# Design review of a minibinder against OHCU decarboxylase

This site on OHCU decarboxylase from Streptomyces canus poses a problem of mixed chemistry. Its largely helical surface sets small alanines and aromatic rings among glutamines, threonines and arginines, so a binder has to cover nonpolar patches without leaving polar groups buried and unpaired. All structures and outcomes here are computed predictions, and no binding has been measured.

Target sequence: MGSPSSSTTRSGACSSTSPPDTSRAEQDRALCQAYAACYHWLEAGTPAHHGRGEYTIAQTAPAMGRPQVAAHHAPRYAELIAEHPDDFTDWDRAFATEVRARTAAATGTPDARELKARAQRLADRLADPHAREVVQDRLDRGPWFTREGQPDATGPTE

Starting binder, 68 residues: RLFFLFESKDSKKKYRLLVGYLAFQYVDYLANGLSEEEKEKMIERFKEEAKDNGLTDEEIEEIIKEFL

A model of the two together, with the target as the first chain:
């Protein structure tokens, strides 16, 4: 059955990798698992793990149709890095920038392309090839922009 | 009473850290519709990361079996 939005051709490229048969219950479960990951890392981890928990929520939420959740969590990773810079690595800085870029793209803010280019530069500078491959794999996966690669900077139209 | 609820702090800490990694990988798998081959590659990278964090092969396999 159709989505709650009746303007069907608008931003139909939300995620080509989101399975069309993924139920609302499965989407809710995935988001709950992202919050559970964050919670476990809050209980046992370092500030770096706390930031990665925020990342997990922020990268999952747009894929599950909730980009506004990502807008809340993506900045928290950058905040933790600023507060505890010696607890984070360049890998964390690349991912924090990637998820801010992805959040900006999903919510249509105008700095998404600059943030993505910055995340790519941070990834290219990673010395560990395994770390670079992991970040590059994320950067290569969509969705990034509405079909034409243009973030909409006119603010909310919904 | 008759069961042991003993959990070492190290074991509980390792469990929480690795569940976070697995949950991240699993939601990534769900969000991207990855194939079984791609899932296996992710599991191998998870195993390498878990070993680098000091887990034994037995601990790693138990977490994977329980979560996936």
């Amino acid at each position: 059955m159709g989505s709650p939005s009746s303007s069907t051709t608008r931003s139909g490229a939300c995620s080509s990798t989101s399975p069309p048969d993924t139920s609302r219950a499965e989407q809710d479960r995935a988001l709950c698992q992202a919050y559970a990951a964050c919670y476990h890392w809050l209980e046992a981890g370092t500030p770096a793990h706390h930031g990665r928990g925020e990342y997990t929520i922020a990268q999952t939420a747009p894929a599950m149709g909730r980009p506004q959740v990502a807008a809340h969590h993506a900045p928290r990773y950058a905040e933790l890095i600023a507060e505890h810079p010696d607890d984070f690595t360049d890998w964390d800085r690349a991912f924090a920038t990637e998820v801010r870029a992805r959040t900006a793209a999903a919510t249509g803010t105008p700095d998404a392309r600059e943030l993505k280019a910055r995340a790519q530069r941070l990834a290219d500078r990673l010395a560990d090839p395994h770390a670079r491959e992991v970040v590059q794999d994320r950067l290569d996966r969509g969705p990034w922009f509405t079909r034409e690669g243009q973030p909409d900077a006119t603010g909310p139209t919904e | 009473r008759l069961f042991f609820l003993f959990e070492s702090k190290d074991s509980k800490k390792k469990y929480r850290l690795l569940v976070g990694y697995l949950a991240f990988q699993y939601v990534d798998y769900l969000a991207n519709g990855l194939s079984e081959e791609e899932k296996e590659k992710m599991i191998e990278r998870f195993k390498e990361e878990a070993k680098d964090n000091g887990l034994t092969d037995e601990e790693i396999e138990e977490i994977i079996k329980e979560f996936l």

The binder initially meets the target through its second helix. Each step is compared with the reference, the best design up to that point.

Step 1. Y26V replaces the binder's Tyr26, which rests against the target's Gln33. As for this substitution, the binder is predicted to end up binding worse, and the starting design remains the reference. No reliable pose emerges. Valine is shorter and less suited to a helix, so it may fail to cover the glutamine as the ring does.

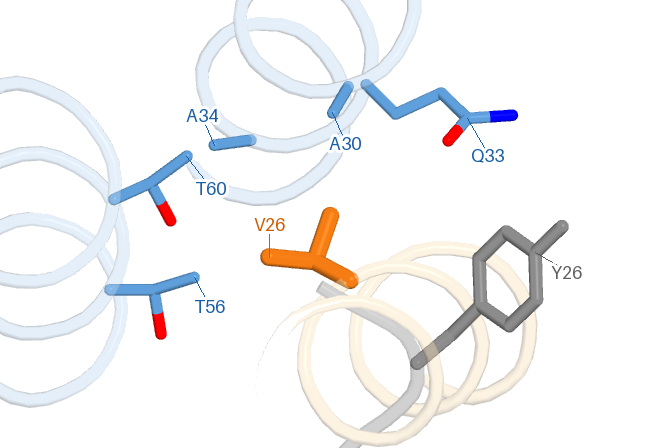
Y26V near the target's Gln33, Ala30 and Thr60, with the old side chain gray, the new one orange and target residues blue. Throughout, dashed lines are the polar contacts of just the one model drawn; the text goes by what most predictions agree on, which may be fewer bonds.

Step 2. V19R changes the binder's Val19, which lies against the target's His40. The predicted effect on binding is about neutral, and the reference stands. Arginine keeps the contact, probably through its aliphatic stem. Elsewhere the binder's Phe3, Phe6 and Phe67 reach the target's Trp91, His49 and Gln33, respectively, without evident benefit.

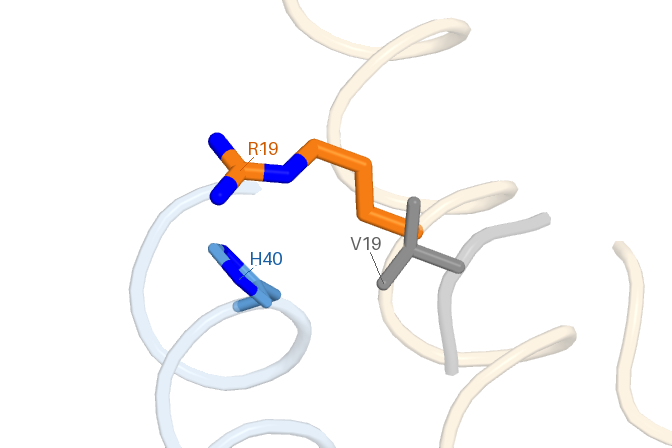
V19R beside the target's His40.

Step 3. L17P and V27P both fall in the second helix. Leu17 touches the target's Ala44 and His49 and hydrogen-bonds through its backbone to Trp41, while Val27 meets the target's Ala30, Gln33 and Thr60. One would expect this variant to bind more weakly than the reference, and it is dropped. Its placement is uncertain. Proline lacks the amide hydrogen a helix relies on, so either substitution could distort the binding face.

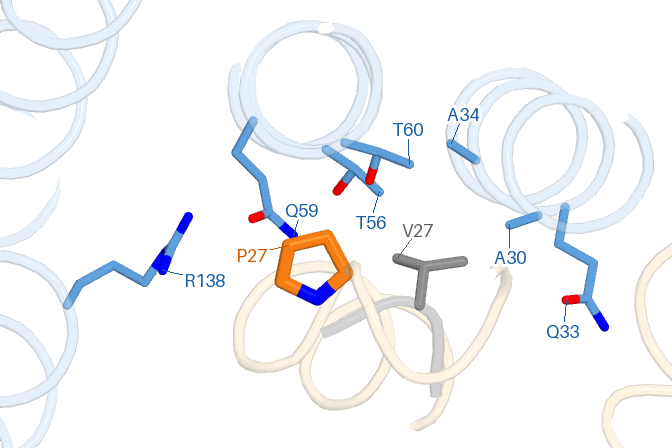
V27P overlaid on the earlier design's pose, near the target's Ala30, Gln33 and Thr60.

Step 4. L17S and G20Y alter the same leucine and the binder's Gly20, which only grazes the target's Ala37 and Trp41. With this pair, the modelled binder ends up binding worse, leaving the reference unchanged. No dependable complex forms in the model. Serine gives up nonpolar surface and tyrosine may crowd a close approach between helices, but their effects cannot be separated.

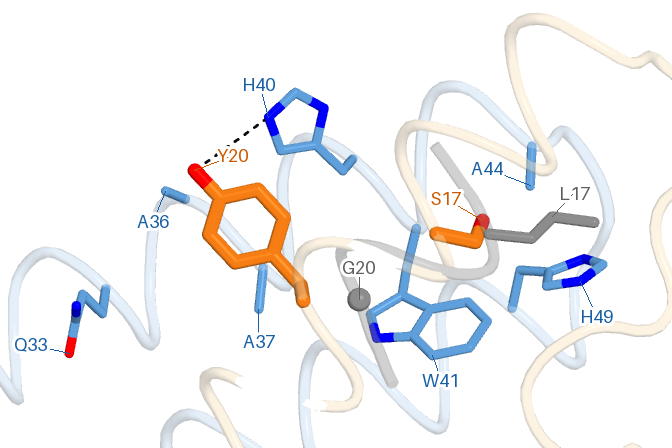
L17S and G20Y near the target's Ala37, Trp41, Ala44 and His49.

Step 5. R16P, G20A and R45K come together. The binder's Arg16 hydrogen-bonds to the target's His40 and lies against Glu43 and Ala44; Gly20 has only its glancing contacts, and Arg45 has no steady partner. The computed effect on binding is detrimental, and none is kept. The pose is unresolved. Proline is a plausible cause, since it removes the hydrogen-bonding side chain and strains the helix.

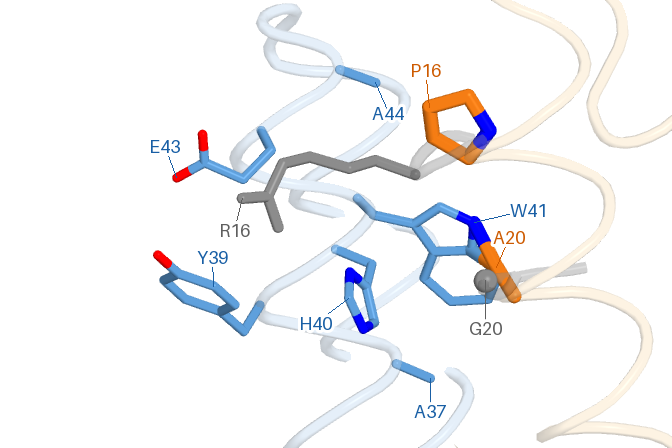
R16P and G20A near the target's Ala37, His40, Glu43 and Ala44.

Step 6. F24L and L30E replace the binder's Phe24, which sits against the target's Tyr55 and Thr56, and Leu30, which brushes the target's Ala30 and Gln33. One would expect weaker binding than for the reference, which stays in place. The variant has no trustworthy pose. Losing the ring, or placing a charge beside a nonpolar patch, could be responsible.

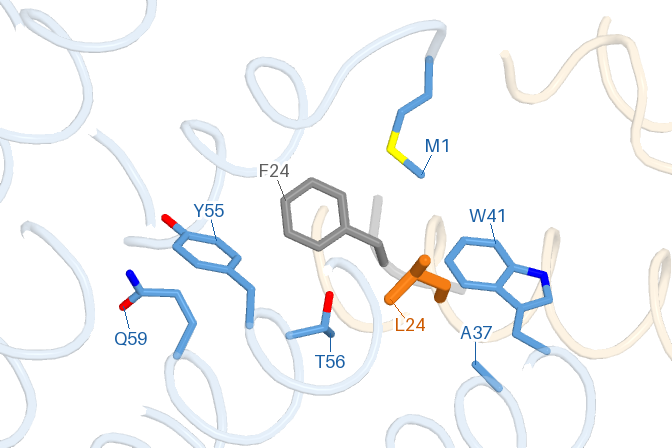
F24L near the target's Trp41, Tyr55 and Thr56.

Step 7. L17I, Y26K and D28G change the binder's leucine by the target's Ala44 and His49, its tyrosine on Gln33, and its Asp28, which forms a salt bridge with the target's Arg138. As for this set, the binder is predicted to bind worse, and it is discarded. No new contacts can be assigned reliably. Isoleucine and glycine both favor helices less than the residues they replace, which may compound the loss of the ring and the charge pair.

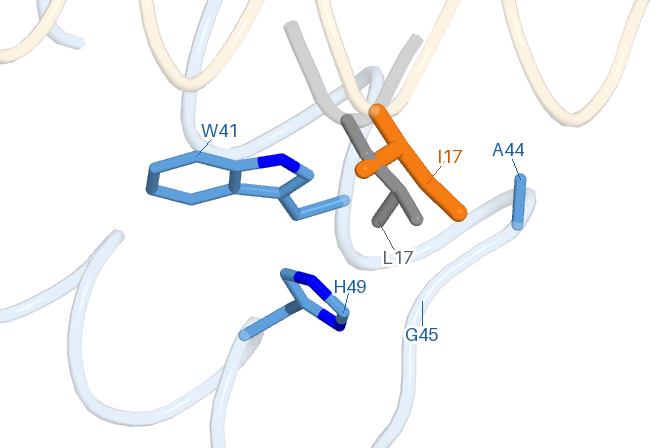
L17I near the target's Trp41, Ala44 and His49.

Step 8. Y21K, Y26T and D28L replace the binder's Tyr21, which skims the target's Trp41, along with the residues facing Gln33 and Arg138. The predicted effect is unfavorable, so the reference holds. Again the model settles on no clear pose. Threonine branches close to the backbone as valine does, so it may repeat the problem of step 1, although it is not isolated here.

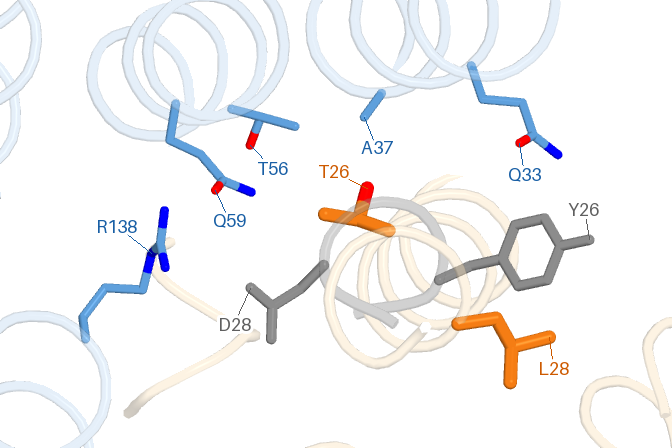
D28L and Y26T overlaid on the earlier design's pose, near the target's Gln33, Gln59 and Arg138.

Step 9. F24Q, L34D and E66A change the binder's ring against the target's Tyr55 and Thr56, its loop residue Leu34, which barely reaches the target's Arg141, and Glu66, which has no steady contact. One would expect this variant to bind more tightly, and it becomes the reference. The pose shifts: Gln24 lies against the target's Trp41 and Thr56, Asp34 forms a salt bridge with Arg141, and Ala66 remains unengaged. An amide near a hydroxyl and a carboxylate near an arginine are sensible matches, though no single substitution can be credited.

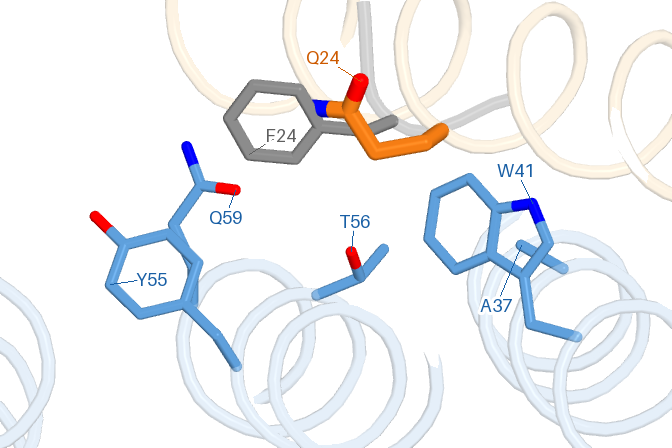
F24Q near the target's Trp41, Tyr55 and Thr56.

Step 10. R16K, Y21L and V27I alter the binder's hydrogen-bond partner for the target's His40, its light contact with Trp41, and Val27, now against the target's Ala30, Gln33 and Ala34. With these, the binder is predicted to end up binding far worse, and all are rejected. No convincing pose remains. Lysine may not reproduce arginine's bonding geometry, and isoleucine may be too large against the alanines.

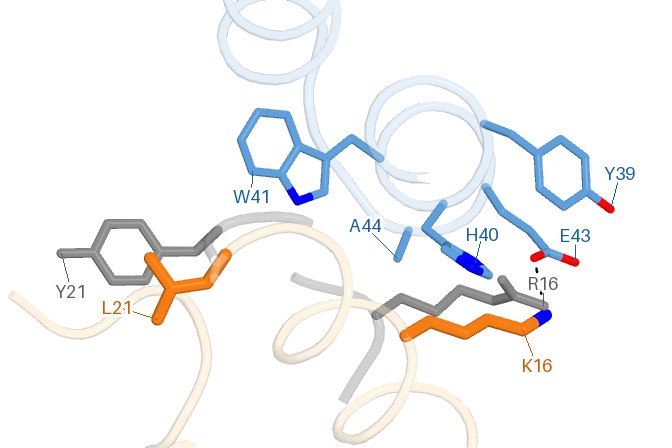
R16K and Y21L near the target's His40, Trp41 and Glu43.

Step 11. G20A and D28M replace the binder's glycine, which grazes the target's Ala37, His40 and Trp41, and its aspartate, which now hydrogen-bonds to the target's Gln59. The predicted effect on binding is strongly favorable, making this the new reference. Ala20 fits against Ala37 and Trp41, and Met28 lies along Gln59, while the binder's Leu17 loses its backbone bond to Trp41. The methyl group probably fills a small gap, and both new residues favor helices, but the gain belongs to the pair. In hindsight, proline looks the likelier problem in step 5.

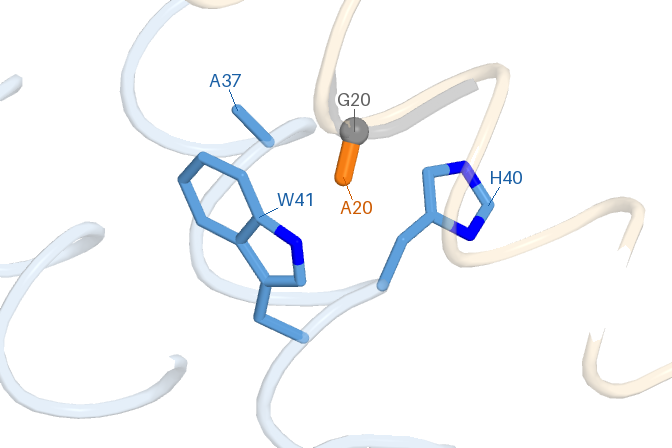
G20A beside the target's Ala37, His40 and Trp41.

Step 12. F67A trims Phe67 in the binder's fourth helix, whose backbone hydrogen-bonds to the target's Gln33. One would expect tighter binding than for the reference, and the substitution is carried forward. Ala67 keeps that bond, and the binder's terminal Leu68 gains backbone bonds to the target's Arg29 and Gln33, while the binder's Ala23 loses contact with the target's Ala37. Removing the ring plausibly lets the chain end settle closer.

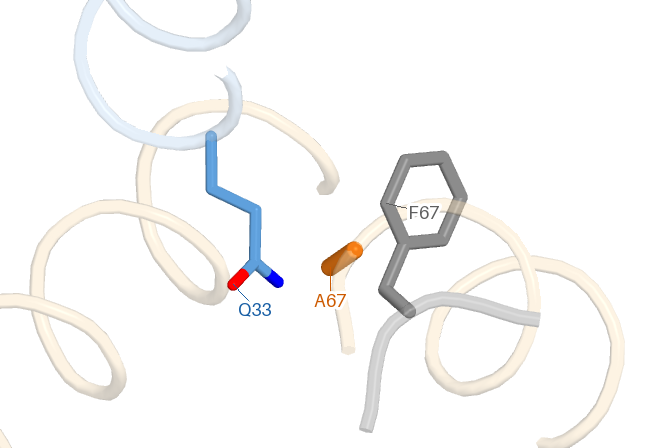
F67A beside the target's Gln33.

Step 13. V19R and Y29S change the binder's valine on the target's His40 and its Tyr29, which has no steady target contact. As for this pair, the binder is predicted to bind far worse, and the reference stands. Neither new residue engages steadily, and the pose moves. The binder's Leu5, Leu17 and Tyr21 meet the target's Trp41, while the Leu17 contact with His49, the Gln24 hydrogen bond to Thr56 and the Tyr26 contact with Gln33 disappear. V19R is neutral in step 2, so the loss may reflect Y29S, the altered background or their combination.

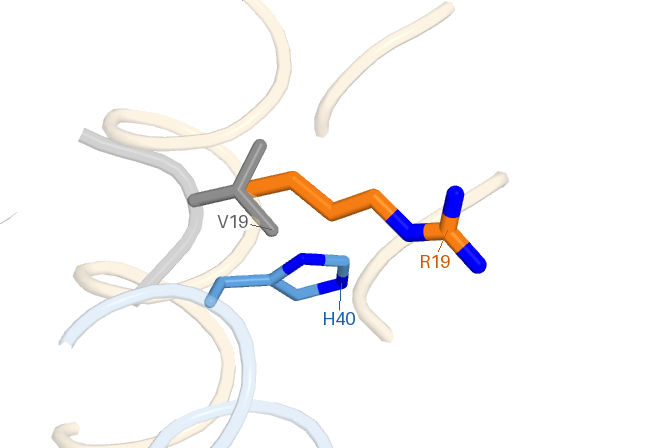
V19R with the target's His40.

Step 14. K12E, R16H and Y29S replace the binder's unengaged Lys12 and Tyr29 and its arginine against the target's His40, Glu43 and Ala44. The computed effect on binding is about neutral, and the reference is retained. His16 preserves the arginine's contacts, including the hydrogen bond, while Glu12 and Ser29 stay unengaged. The binder gains packing on the target's Ala37, His40 and Trp41, perhaps offsetting the loss of its Leu17 contact with His49 and its salt bridge to Arg141. Y29S is therefore tolerable in some combinations.

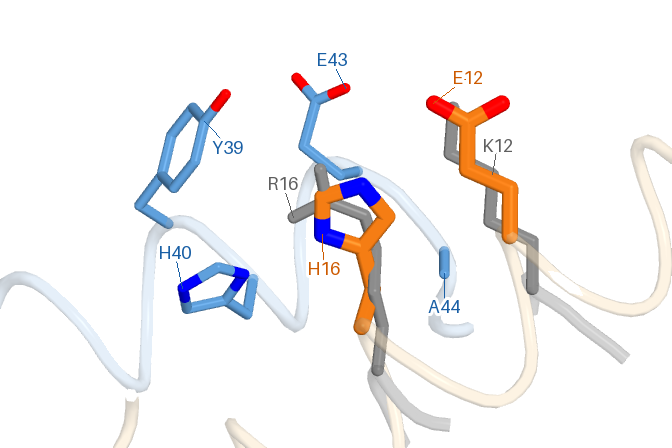
R16H and K12E near the target's His40, Glu43 and Ala44.

Step 15. Y26V, Y29S and K39L alter the binder's ring on the target's Gln33, plus Tyr29 and Lys39, neither of which has a steady partner. One would expect this variant to bind more weakly, and it is set aside. Val26 scarcely reaches Gln33, and the other new residues make no steady contact. The binder's Leu5, Leu17 and Tyr21 again meet the target's Trp41, while the Leu17 contact with His49 and the Arg141 salt bridge go. Together with step 1, this suggests that valine is too short at position 26.

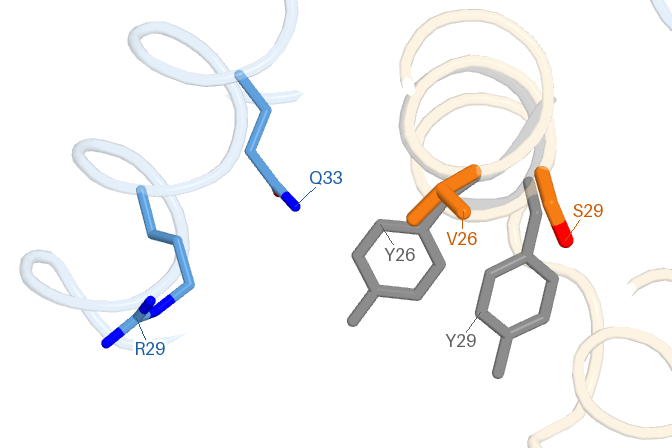
Y26V and Y29S near the target's Arg29 and Gln33.

Step 16. N32F replaces the binder's Asn32, which hydrogen-bonds to the target's Arg138 and touches Arg141. With it, the binder is predicted to bind about as well as before, and the reference is unchanged. Phe32 spreads across the target's Gln59, Arg102, Arg138 and Arg141, with a backbone bond to the last, and the binder's Met28 reaches Thr56. Aromatic rings suit arginines, but the gain may be cancelled by losing the Arg138 hydrogen bond and those from the binder's Gln24 to Thr56 and Leu68 to Gln33.

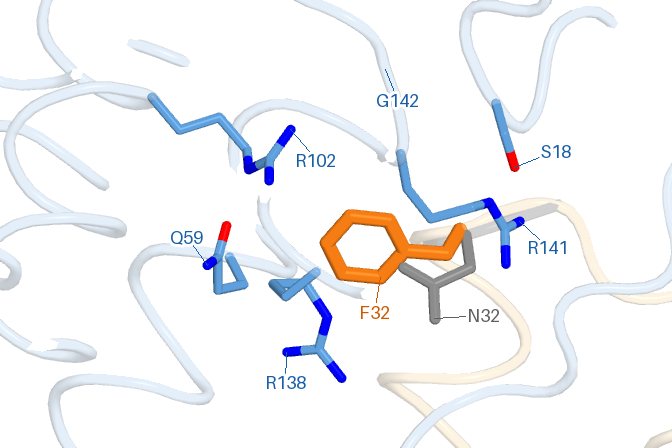
N32F among the target's Gln59, Arg102, Arg138 and Arg141.

Step 17. L17I and L30M change the binder's leucine against the target's Ala44 and His49 and its leucine brushing the target's Ala30, Gln33 and Met64. The predicted effect is strongly detrimental, and neither is kept. Ile17 touches Trp41 and Ala44 but misses His49, and Met30 rests on the target's Ala30. The binder's Tyr21 and Gln24 gain interactions with Trp41, while Leu68 loses its bond to Gln33. Isoleucine's branching may fit poorly, but these contacts do not explain so large a loss.

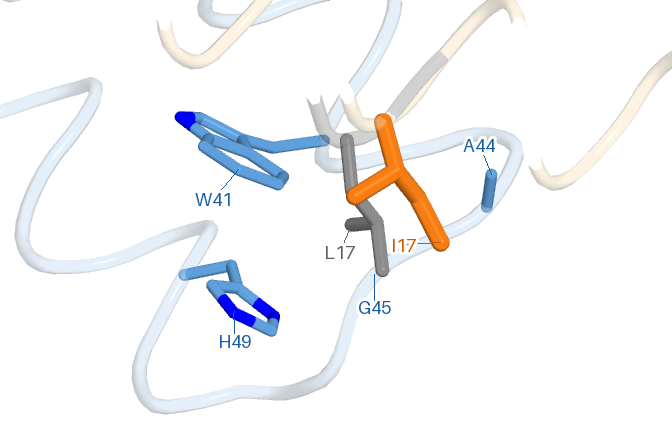
L17I near the target's Trp41, Ala44 and His49.

Step 18. K13V, A20L and G33M replace the binder's Lys13, on the target's Ala44; Ala20, against the target's Ala37 and Trp41; and Gly33, a loop residue without steady contact. One would expect far weaker binding than for the reference, which is kept. The variant cannot be placed reliably. Leucine may overfill the space at position 20, as tyrosine may in step 4, though losing the lysine or the flexible glycine could also matter.

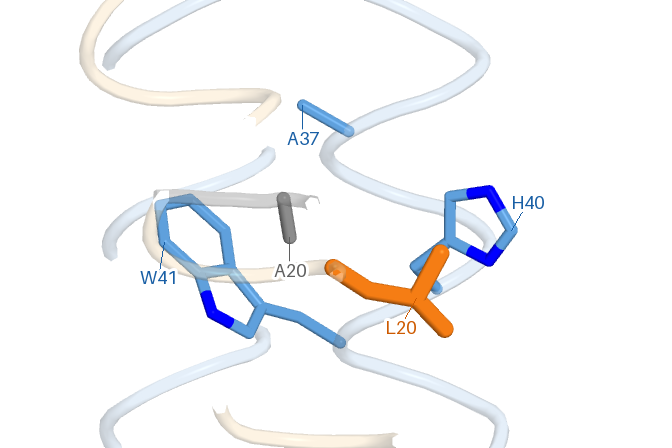
A20L overlaid on the earlier design's pose, beside the target's Ala37, His40 and Trp41.

The best design is the one from step 12, carrying G20A, F24Q, D28M, L34D, E66A and F67A. It has a confidently modelled interface and is predicted to bind far better than the start.

Final sequence: RLFFLFESKDSKKKYRLLVAYLAQQYVMYLANGDSEEEKEKMIERFKEEAKDNGLTDEEIEEIIKAAL

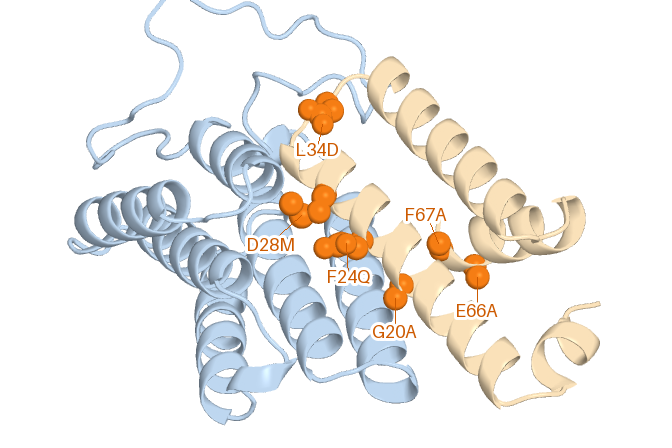
The final complex, with the target pale blue, the binder pale orange and side chains that differ from the start as orange spheres.

The predictions favor an intact second helix with closely fitted side chains. At its center they favor binder Ala20 against the target's Ala37 and Trp41, Gln24 bonding to Thr56, and Met28 along Gln59, although each arrives with other substitutions. Near the helix's start, binder Arg16, or possibly histidine, bonds to the target's His40, with Val19 alongside, while Lys13 and Leu17 cover Ala44. Farther along, binder Tyr26 covers the target's Gln33, and Val27 fits against its Ala30 and Ala34. The target's Arg138 and Arg141 are met by binder Asn32 and Asp34, with phenylalanine at 32 offering no net gain. A small residue at binder position 67 appears to free the terminal backbone to bond with the target's Arg29 and Gln33.

The predictions argue against shortening Tyr26 to valine and, on evidence from combined substitutions, against proline in the binding helix, bulk at position 20, and replacing Leu17 or Val27. Extra contact with the target's Trp41 is not enough in itself, since several variants gain it and still bind worse in the model.